User: The target is a bacterial group 1 glycosyl transferase: MNGPQAIKVAALTGGKHVPSARFRVRQLIPALSSYGVEMHEFIPAISKYPPELKWLRPFWGTAALVGRFPAVLSTHRYDIVFLQRELISTFLTLEPLTKRPRVLDVDDAIFLHRDGRFAKRLAQLSDLVICGNDFLAEHFSQWNKNVTIIPTAIDTRRFTPRTQKSNTQDKLVIGWTGTSGNFKYLYQIEEALEKVIKTLPNVVFRVIADKEPKFRRMLKERLDFVQWSPETEVKSLQTMTVGIMPLADTEWERGKCSYKMLQYMACGIPVVVSPVGMNAQVLSLGKVGFAAKSLDEWVDALLTMLSAGDSEREKMGNTGRRVVEKHFSIDVIAPTLARVLRLVS

The starting design is a 91-residue minibinder: SRRKLRTLIDLAAFLFDLADDDDDDDDVFALAAVLFVIAFAFYNSDDDDDDLLERVIRRYLKFLVEDFESNDNYSDDNVRRLESLVKDFYS

In silico complex, binder last:
Amino acid sequence: MNGPQAIKVAALTGGKHVPSARFRVRQLIPALSSYGVEMHEFIPAISKYPPELKWLRPFWGTAALVGRFPAVLSTHRYDIVFLQRELISTFLTLEPLTKRPRVLDVDDAIFLHRDGRFAKRLAQLSDLVICGNDFLAEHFSQWNKNVTIIPTAIDTRRFTPRTQKSNTQDKLVIGWTGTSGNFKYLYQIEEALEKVIKTLPNVVFRVIADKEPKFRRMLKERLDFVQWSPETEVKSLQTMTVGIMPLADTEWERGKCSYKMLQYMACGIPVVVSPVGMNAQVLSLGKVGFAAKSLDEWVDALLTMLSAGDSEREKMGNTGRRVVEKHFSIDVIAPTLARVLRLVS
Amino acid sequence: SRRKLRTLIDLAAFLFDLADDDDDDDDVFALAAVLFVIAFAFYNSDDDDDDLLERVIRRYLKFLVEDFESNDNYSDDNVRRLESLVKDFYS
Repeated sequence: MNGPQAIKVAALTGGKHVPSARFRVRQLIPALSSYGVEMHEFIPAISKYPPELKWLRPFWGTAALVGRFPAVLSTHRYDIVFLQRELISTFLTLEPLTKRPRVLDVDDAIFLHRDGRFAKRLAQLSDLVICGNDFLAEHFSQWNKNVTIIPTAIDTRRFTPRTQKSNTQDKLVIGWTGTSGNFKYLYQIEEALEKVIKTLPNVVFRVIADKEPKFRRMLKERLDFVQWSPETEVKSLQTMTVGIMPLADTEWERGKCSYKMLQYMACGIPVVVSPVGMNAQVLSLGKVGFAAKSLDEWVDALLTMLSAGDSEREKMGNTGRRVVEKHFSIDVIAPTLARVLRLVS
Repeated sequence: SRRKLRTLIDLAAFLFDLADDDDDDDDVFALAAVLFVIAFAFYNSDDDDDDLLERVIRRYLKFLVEDFESNDNYSDDNVRRLESLVKDFYS
């Protein structure tokens, strides 16, 4: 039996298909209920993001505000308001109308958008700011005394190591999962990927994404494009030899929360990542893979990983799985979030 | 009440004028748009819903005054004009 009284939380998120809404709120709701936190998600009827046609933006803005207003009023029937980022992209709008205590949850460097005034004012209006990593927490601490870090959780019951070893020795798979908007990071290391593939004739590069990338140098027969789907996502990850997460090193990337890296590790797959932001922190939790910054480091790290024995890669993968279970699973994150929400109530 | 609705419209008009003068200040424009939506909601509210909506509006107006007072970009005259309009809503 849980403690004294259940806490009702109104969570205002970016939308049904928005990754931050899914990972920071929606996936946690069933587990939070076990800890006496009843979280109810409110999604916008109209996209929180402006249309490409600039002349449509005043009409979109009005419709977005009108569509969100009932949910904002509804927050006054709840104990806590949980804002997963700003309600209307890059603007402070209806947030002052929501009930207090008001919790702001941020998992990207939203203060970089426009001059960041909306993010500053939103943080100042909040009774607690939850940040996905240390970089974000450092920035938001300038504007709110009550900041805590809760990493993005991964569902370790869905993302698991494979149970059987079916693909023995035919191909080694360098894998990447993501959206086409992040292909720029793949293109940044394309030369390194090409060198590795040419050096090791049994290596393919798997891309799990919404559409196929267009490499300038990569041999087409060595690219294994997999259309992303929820039904095949885990199996496509489980059969990778090494998972990669290249990033640039700007403030934007330092605000990222390492979800790709956690997916690989949850599936027992060793990693090679840019040691930017949270990736560096996760690498420090155990021997889970290698860091790579320069093209030469990417080549060296990938060749080292791919030339390692199966036993050595499995050891790194097992360490990665343990790190995720201990620090980033829903089983760990949900009770932490519930405790934090109870303290702010 | 009709006077409170007129005050909200006057506040929205003031902010729209200020946003236009400040070379398309999108943040002020967004605050003005919120006031317009609030005024529309107030116009269409039933008497039974007025207590919650009015408390929410008063909270927004307090935020608006504090935001203007803390922002160096606004002249003392503009802050005083805002405060005067907000006082009209409270009376």

How does it sit on the target?

Expert: Its second and third helices cover a largely hydrophobic patch. In helix 2, binder Asp26 and Ala30 rest on target Phe91, while binder Val34, Val37, Ile38 and Ala41 spread over target Leu65, Phe69, Thr93, Leu94 and Leu97. Helix 3 runs from target His76 past Pro96 to Leu125. Binder Asp27 and Asp67 form salt bridges with target Arg114 and Arg121, respectively. All structures and changes in binding here are computed, not measured.

User: Does Y60K make this a weaker binder in the predictions?

Expert: Yes, it is predicted to be far weaker. Binder Tyr60 lies against target Pro96 and Leu97, and with lysine there the binder cannot be placed reliably. Trading a broad ring for a flexible, charged chain probably suits this nonpolar spot poorly. The starting design remains the incumbent, the best so far and the basis for the next variant.

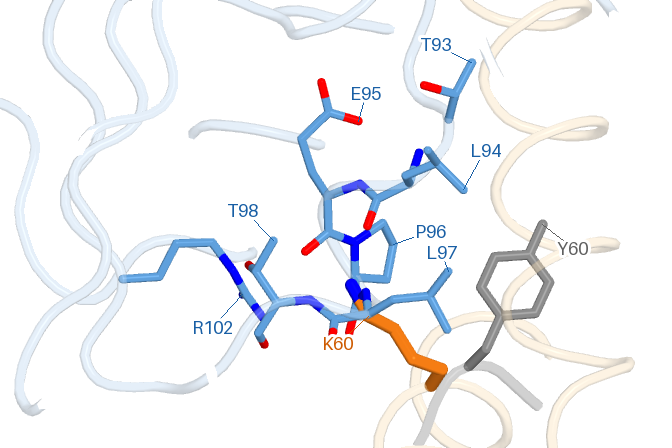
Y60K is laid onto the earlier design's pose, with the old side chain gray, the new one orange, and target residues including Pro96 and Leu97 blue. Each close-up shows one of several predicted models, with close polar atoms joined by dashes; the text follows the consensus of the predictions, so the two can differ.

User: Is the predicted effect of D27A on affinity positive, negative, or null?

Expert: Negative, so the edit is dropped. Binder Asp27 pairs with target Arg114, though it also sits near the like charge of target Asp115. Alanine only grazes target Phe91. Binder Asp26 takes over the salt bridge, but apparently does not make up for the loss.

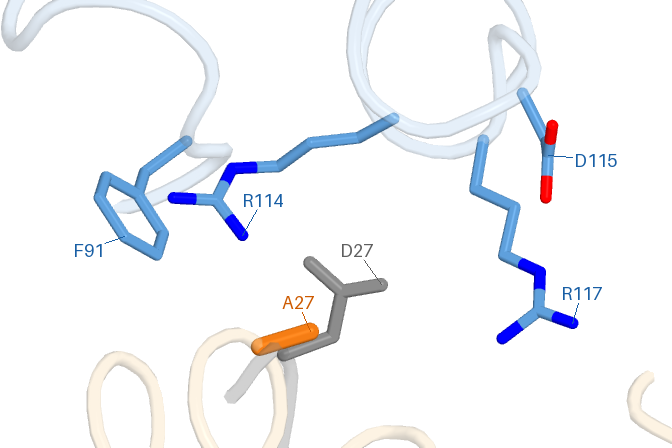
D27A is shown with target Phe91, Arg114, Asp115 and Arg117.

User: Could L52Y give the binder a tighter modelled hold?

Expert: No, a looser hold is predicted, and leucine stays. Tyrosine keeps the contact with target His76 and adds a hydrogen bond to the backbone of target Leu73. Meanwhile, target Phe69 loses binder Leu53 and gains binder Ile38. That rearrangement may cost more than the hydrogen bond returns.

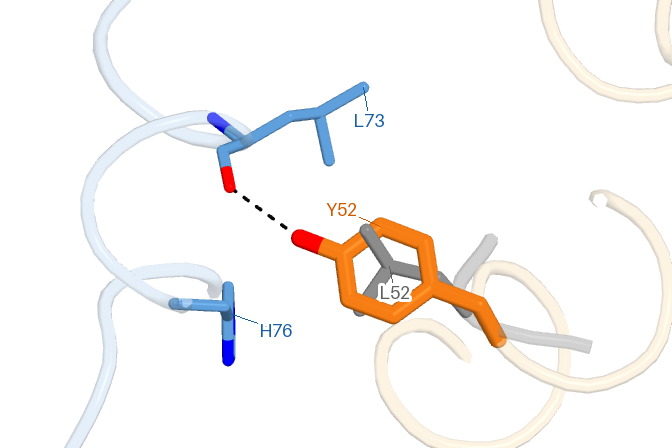
L52Y is shown with target Leu73 and His76.

User: Would A30T/L52P/R59H be a gain or a loss for predicted binding?

Expert: A large loss, and none of the edits is kept. In the incumbent, binder Ala30 meets target Phe91, binder Leu52 meets target His76, and binder Arg59 lies near the like charges of target Arg100 and Arg102. The variant has no dependable pose. Proline lacks the backbone NH that a helix uses for hydrogen bonding and may disturb helix 3, but no single edit can be blamed.

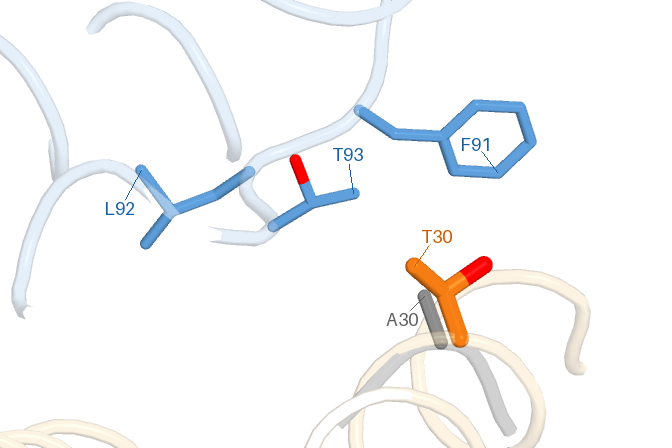
A30T is shown with target Phe91, Leu92 and Thr93.

User: Is the D27N variant predicted to be a stronger binder than the incumbent?

Expert: No, far weaker, so aspartate stays. Asparagine has a similar shape but lacks the charge that pairs binder Asp27 with target Arg114, and the binder's placement becomes uncertain. The missing charge plausibly hurts both this and the alanine variant, though it does not explain why asparagine fares worse.

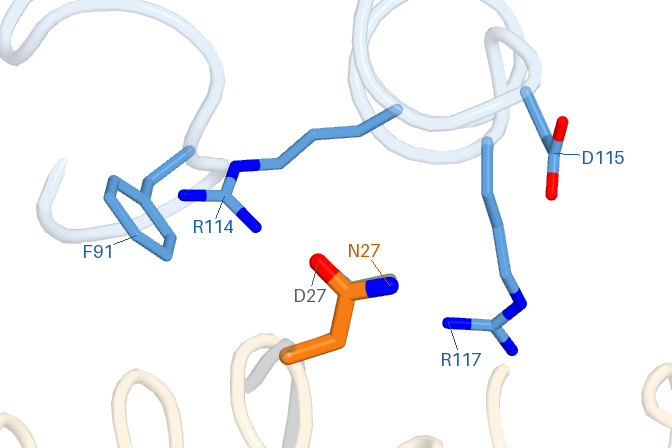
D27N is shown with target Phe91, Arg114, Asp115 and Arg117.

User: Does D27E/L52R/D67K weaken predicted binding?

Expert: Yes, greatly, and the incumbent stands. No trustworthy pose emerges. Glutamate lengthens the acid facing target Arg114, arginine puts a charge where leucine lay on target His76, and lysine reverses the charge that paired with target Arg121. Repulsion from that arginine is a reasonable suspect, but the effects cannot be separated.

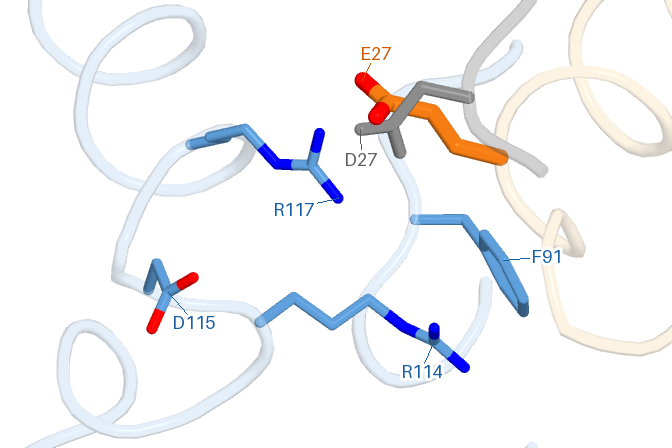
D27E is shown with target Phe91, Arg114, Asp115 and Arg117.

User: Is the computed effect of L53F on affinity positive, negative, or null?

Expert: Negative, so the binder keeps Leu53. The leucine touches target Phe69, whereas phenylalanine reaches target Leu73 as well, and binder Ile38 also gains contact with target Phe69. These added contacts do not explain the decline; perhaps the rigid ring fits less comfortably.

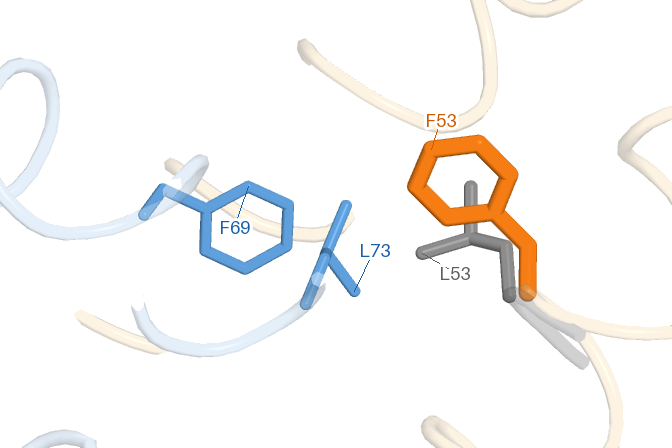
L53F is shown with target Phe69 and Leu73.

User: Would A41L be a gain or a loss for modelled binding?

Expert: A loss, and alanine stays. Both side chains lie against target Phe69. With leucine, binder Leu53 loses its own contact with that ring, while binder Tyr74 gains a hydrogen bond to target Arg121. The branched side chain may be competing with its neighbour for the same surface.

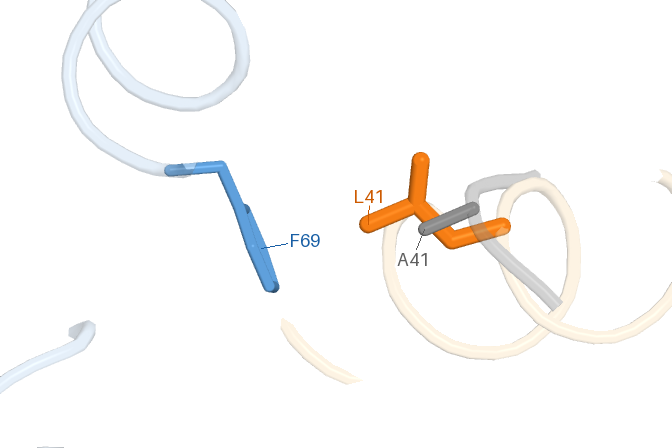
A41L is shown with target Phe69.

User: Could F63R tighten the predicted hold on the target?

Expert: No, a much looser hold is expected, and the edit is discarded. Binder Phe63 sits among target Leu92, Pro96 and Leu125, and the arginine variant has no convincing placement. A charged group is probably costly to bury in this hydrophobic cluster.

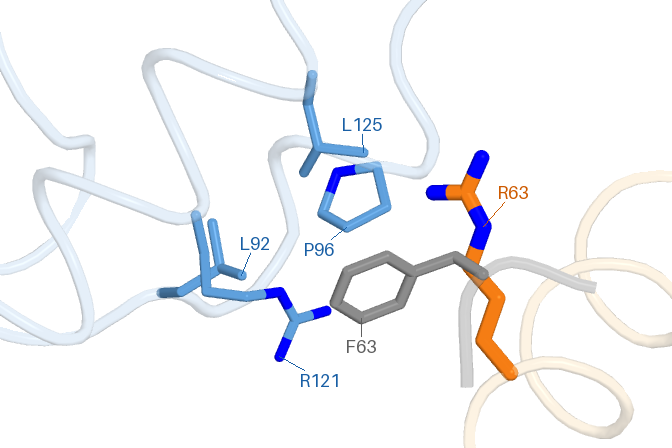
F63R is shown with target Leu92, Pro96, Arg121 and Leu125.

User: Is the D26P variant a stronger predicted binder than the incumbent?

Expert: Yes, stronger, and it becomes the incumbent. Proline keeps the aspartate's contact with target Phe91 and also leans on target Arg114. Binder Asp27 is no longer close to the negative charge of target Asp115. A nonpolar ring likely suits the aromatic neighbour, and proline is often comfortable at the start of a helix, where this position lies.

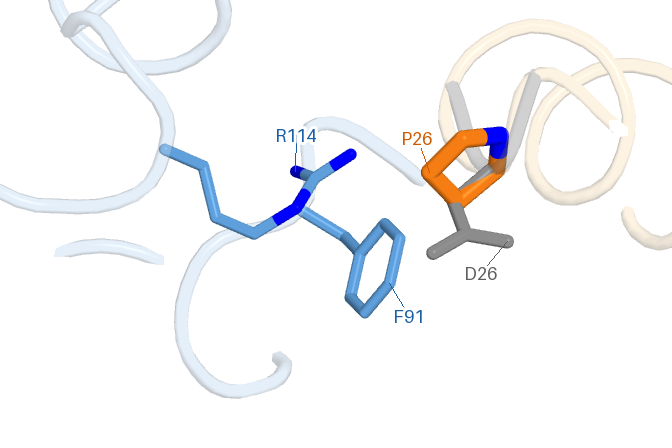
D26P is shown with target Phe91 and Arg114.

User: Does N71K make this design a weaker binder in the predictions?

Expert: No, predicted binding is about unchanged, and the edit is not kept. Binder Asn71, in a loop, only brushes target Arg117. Lysine brings a positive charge near target Arg117 and Arg121, but water and loop flexibility may soften the repulsion.

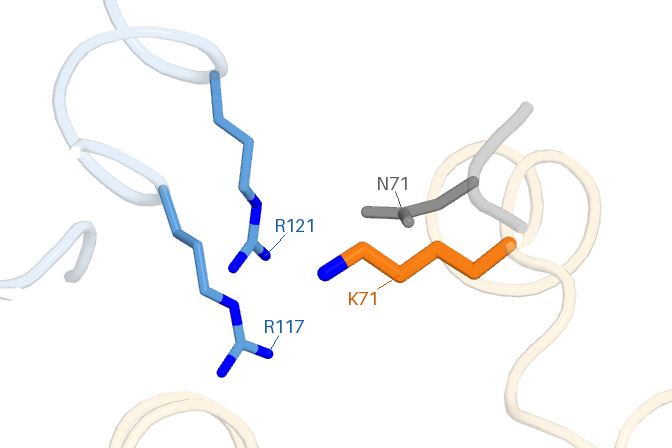
N71K is shown with target Arg117 and Arg121.

User: Is the expected effect of A30I/L53K/R59H on affinity positive, negative, or null?

Expert: Strongly negative, so the incumbent stays. Binder Ile30 adds target Thr93 to the existing contact with target Phe91. Binder His59 sheds the charge conflict with target Arg102 but only skims target His76 and Pro96. Binder Lys53 has no lasting contact where leucine met target Phe69, although binder Ile38 now reaches that ring. Binder Pro26 also loses target Phe91, and binder Val37 loses target Leu65. The lost hydrophobic packing probably outweighs the gains, with each edit's share unknown.

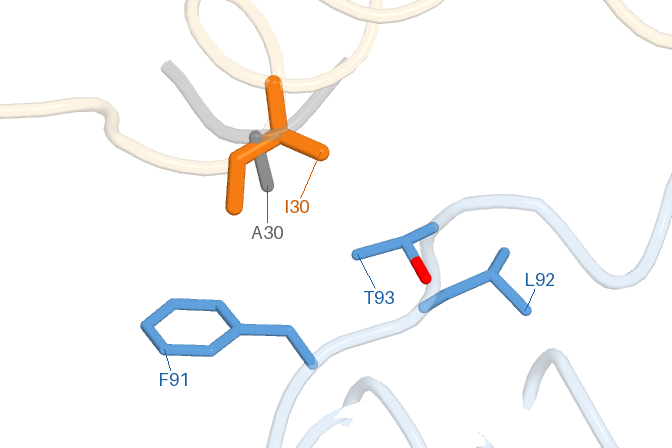
A30I is shown with target Phe91, Leu92 and Thr93.

User: Would L53A/V56M/F63V be a gain or a loss for predicted binding?

Expert: A large loss, and nothing carries forward. Each edited position gives up a partner: binder Ala53 loses target Phe69, binder Met56 loses target His76, and binder Val63 loses target Leu92. Binder Val34 gains target Leu65, and binder Arg59 and Tyr60 gain hydrogen bonds to the backbone of target Thr98 and Thr93, respectively. These seem not to compensate for sparser packing along helix 3.

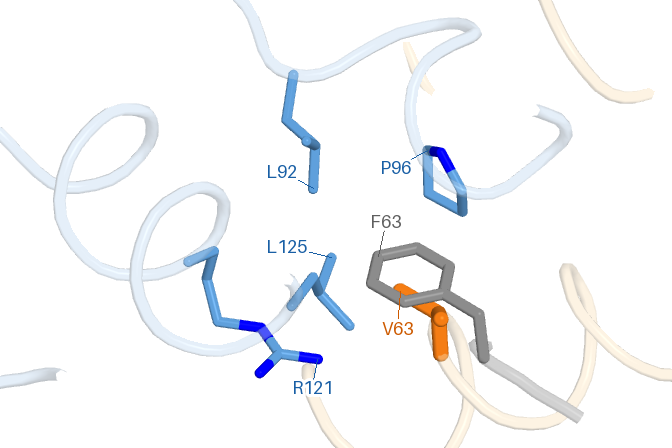
F63V is shown with target Leu92, Pro96, Arg121 and Leu125.

User: Could F63W give the binder a tighter computed hold?

Expert: Yes, a tighter hold is predicted, and F63W joins D26P in the incumbent. Tryptophan keeps the contacts with target Leu92, Pro96 and Leu125. Elsewhere, binder Val34 gains target Leu65 and binder Leu53 gains target Leu73. The larger ring may fill the cluster more fully and seat both helices better, which fits arginine's poor showing here.

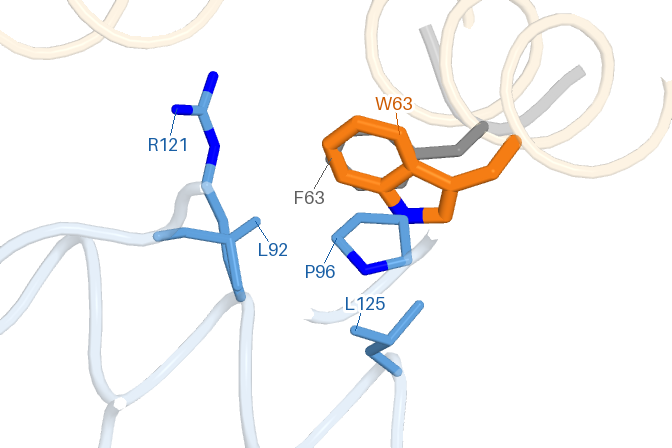
F63W is shown with target Leu92, Pro96, Arg121 and Leu125.

User: Is the A41W variant expected to bind more strongly than the incumbent?

Expert: No, it is predicted to be about equivalent, so alanine remains. Tryptophan keeps the contact with target Phe69 and extends to target Pro70, without evident benefit. Leucine did harm here in an earlier design, so size alone does not explain this position.

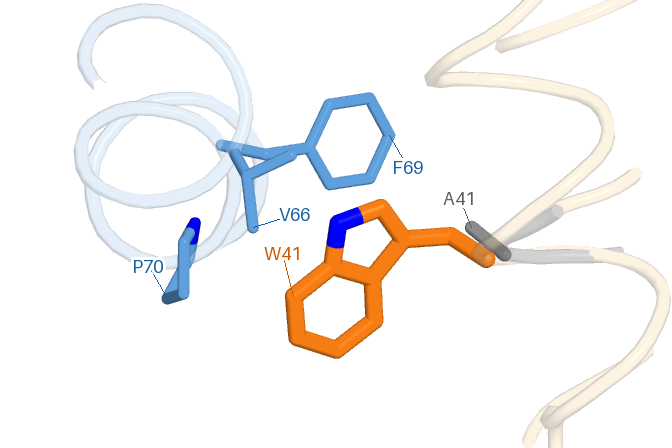
A41W is shown with target Val66, Phe69 and Pro70.

User: Does L31Q/L52F/S75T weaken the modelled binding?

Expert: No, binding is predicted to be stronger, and all three edits are kept. Binder Leu31 hardly reaches target Leu92 and Arg121, whereas glutamine makes a hydrogen bond to the backbone of target Leu92. Binder Phe52 keeps target His76 and adds packing against target Leu73. Neither serine nor threonine at binder loop position 75 makes a persistent contact. The new hydrogen bond and packing are plausible causes, but neither is isolated, and tyrosine's result at binder position 52 shows that a ring alone is no guarantee.

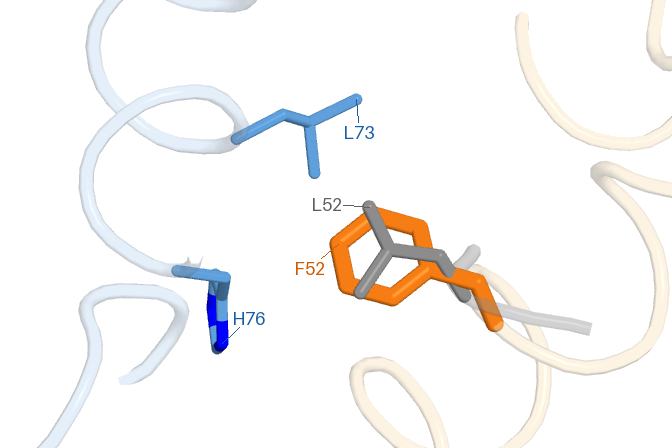
L52F is shown with target Leu73 and His76.

User: Which design is best overall?

Expert: The one carrying D26P/L31Q/L52F/F63W/S75T. It is predicted to bind far better than the start, with a confidently modelled interface.

Its sequence is: SRRKLRTLIDLAAFLFDLADDDDDDPDVFAQAAVLFVIAFAFYNSDDDDDDFLERVIRRYLKWLVEDFESNDNYTDDNVRRLESLVKDFYS

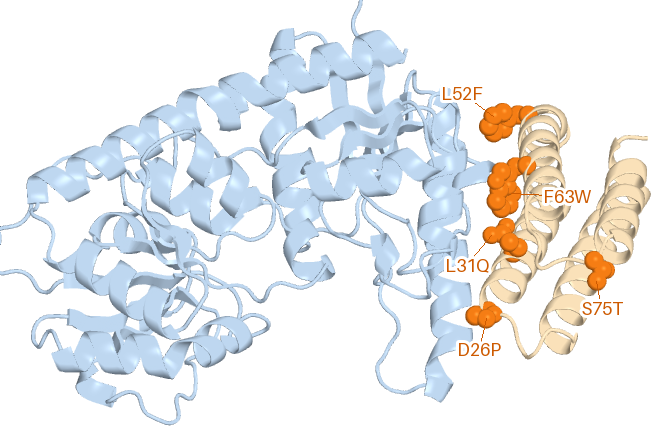
The final complex shows the target in pale blue and the binder in pale orange, with side chains that differ from the start as orange spheres.

User: What does this target want from a binder?

Expert: The predictions favor a hydrophobic face with acidic edges. At its heart are aromatic residues: binder Tyr60 on target Pro96 and Leu97, and binder Trp63 among target Leu92, Pro96, Arg121 and Leu125. Binder Val34, Val37, Ile38, Ala41, Leu53 and Val56 supply the surrounding aliphatic packing, while binder Pro26 and Ala30 cover target Phe91. Binder Gln31, with its hydrogen bond to the target backbone, and binder Phe52 are supported only as part of a combination.

At the edges, the favored design sets binder Asp25 against target Arg117, binder Asp27 against target Arg114 and Arg117, and binder Asp67 against target Arg121.

On the binder, the predictions argue against positive charge at positions 60 and 63, removing the acid at 27, and using leucine at 41, tyrosine at 52 or phenylalanine at 53. Combinations that put proline within helix 3 or thin its packing also fare poorly. Extra bulk is favored at binder position 63, but added contacts elsewhere do not reliably improve predicted binding.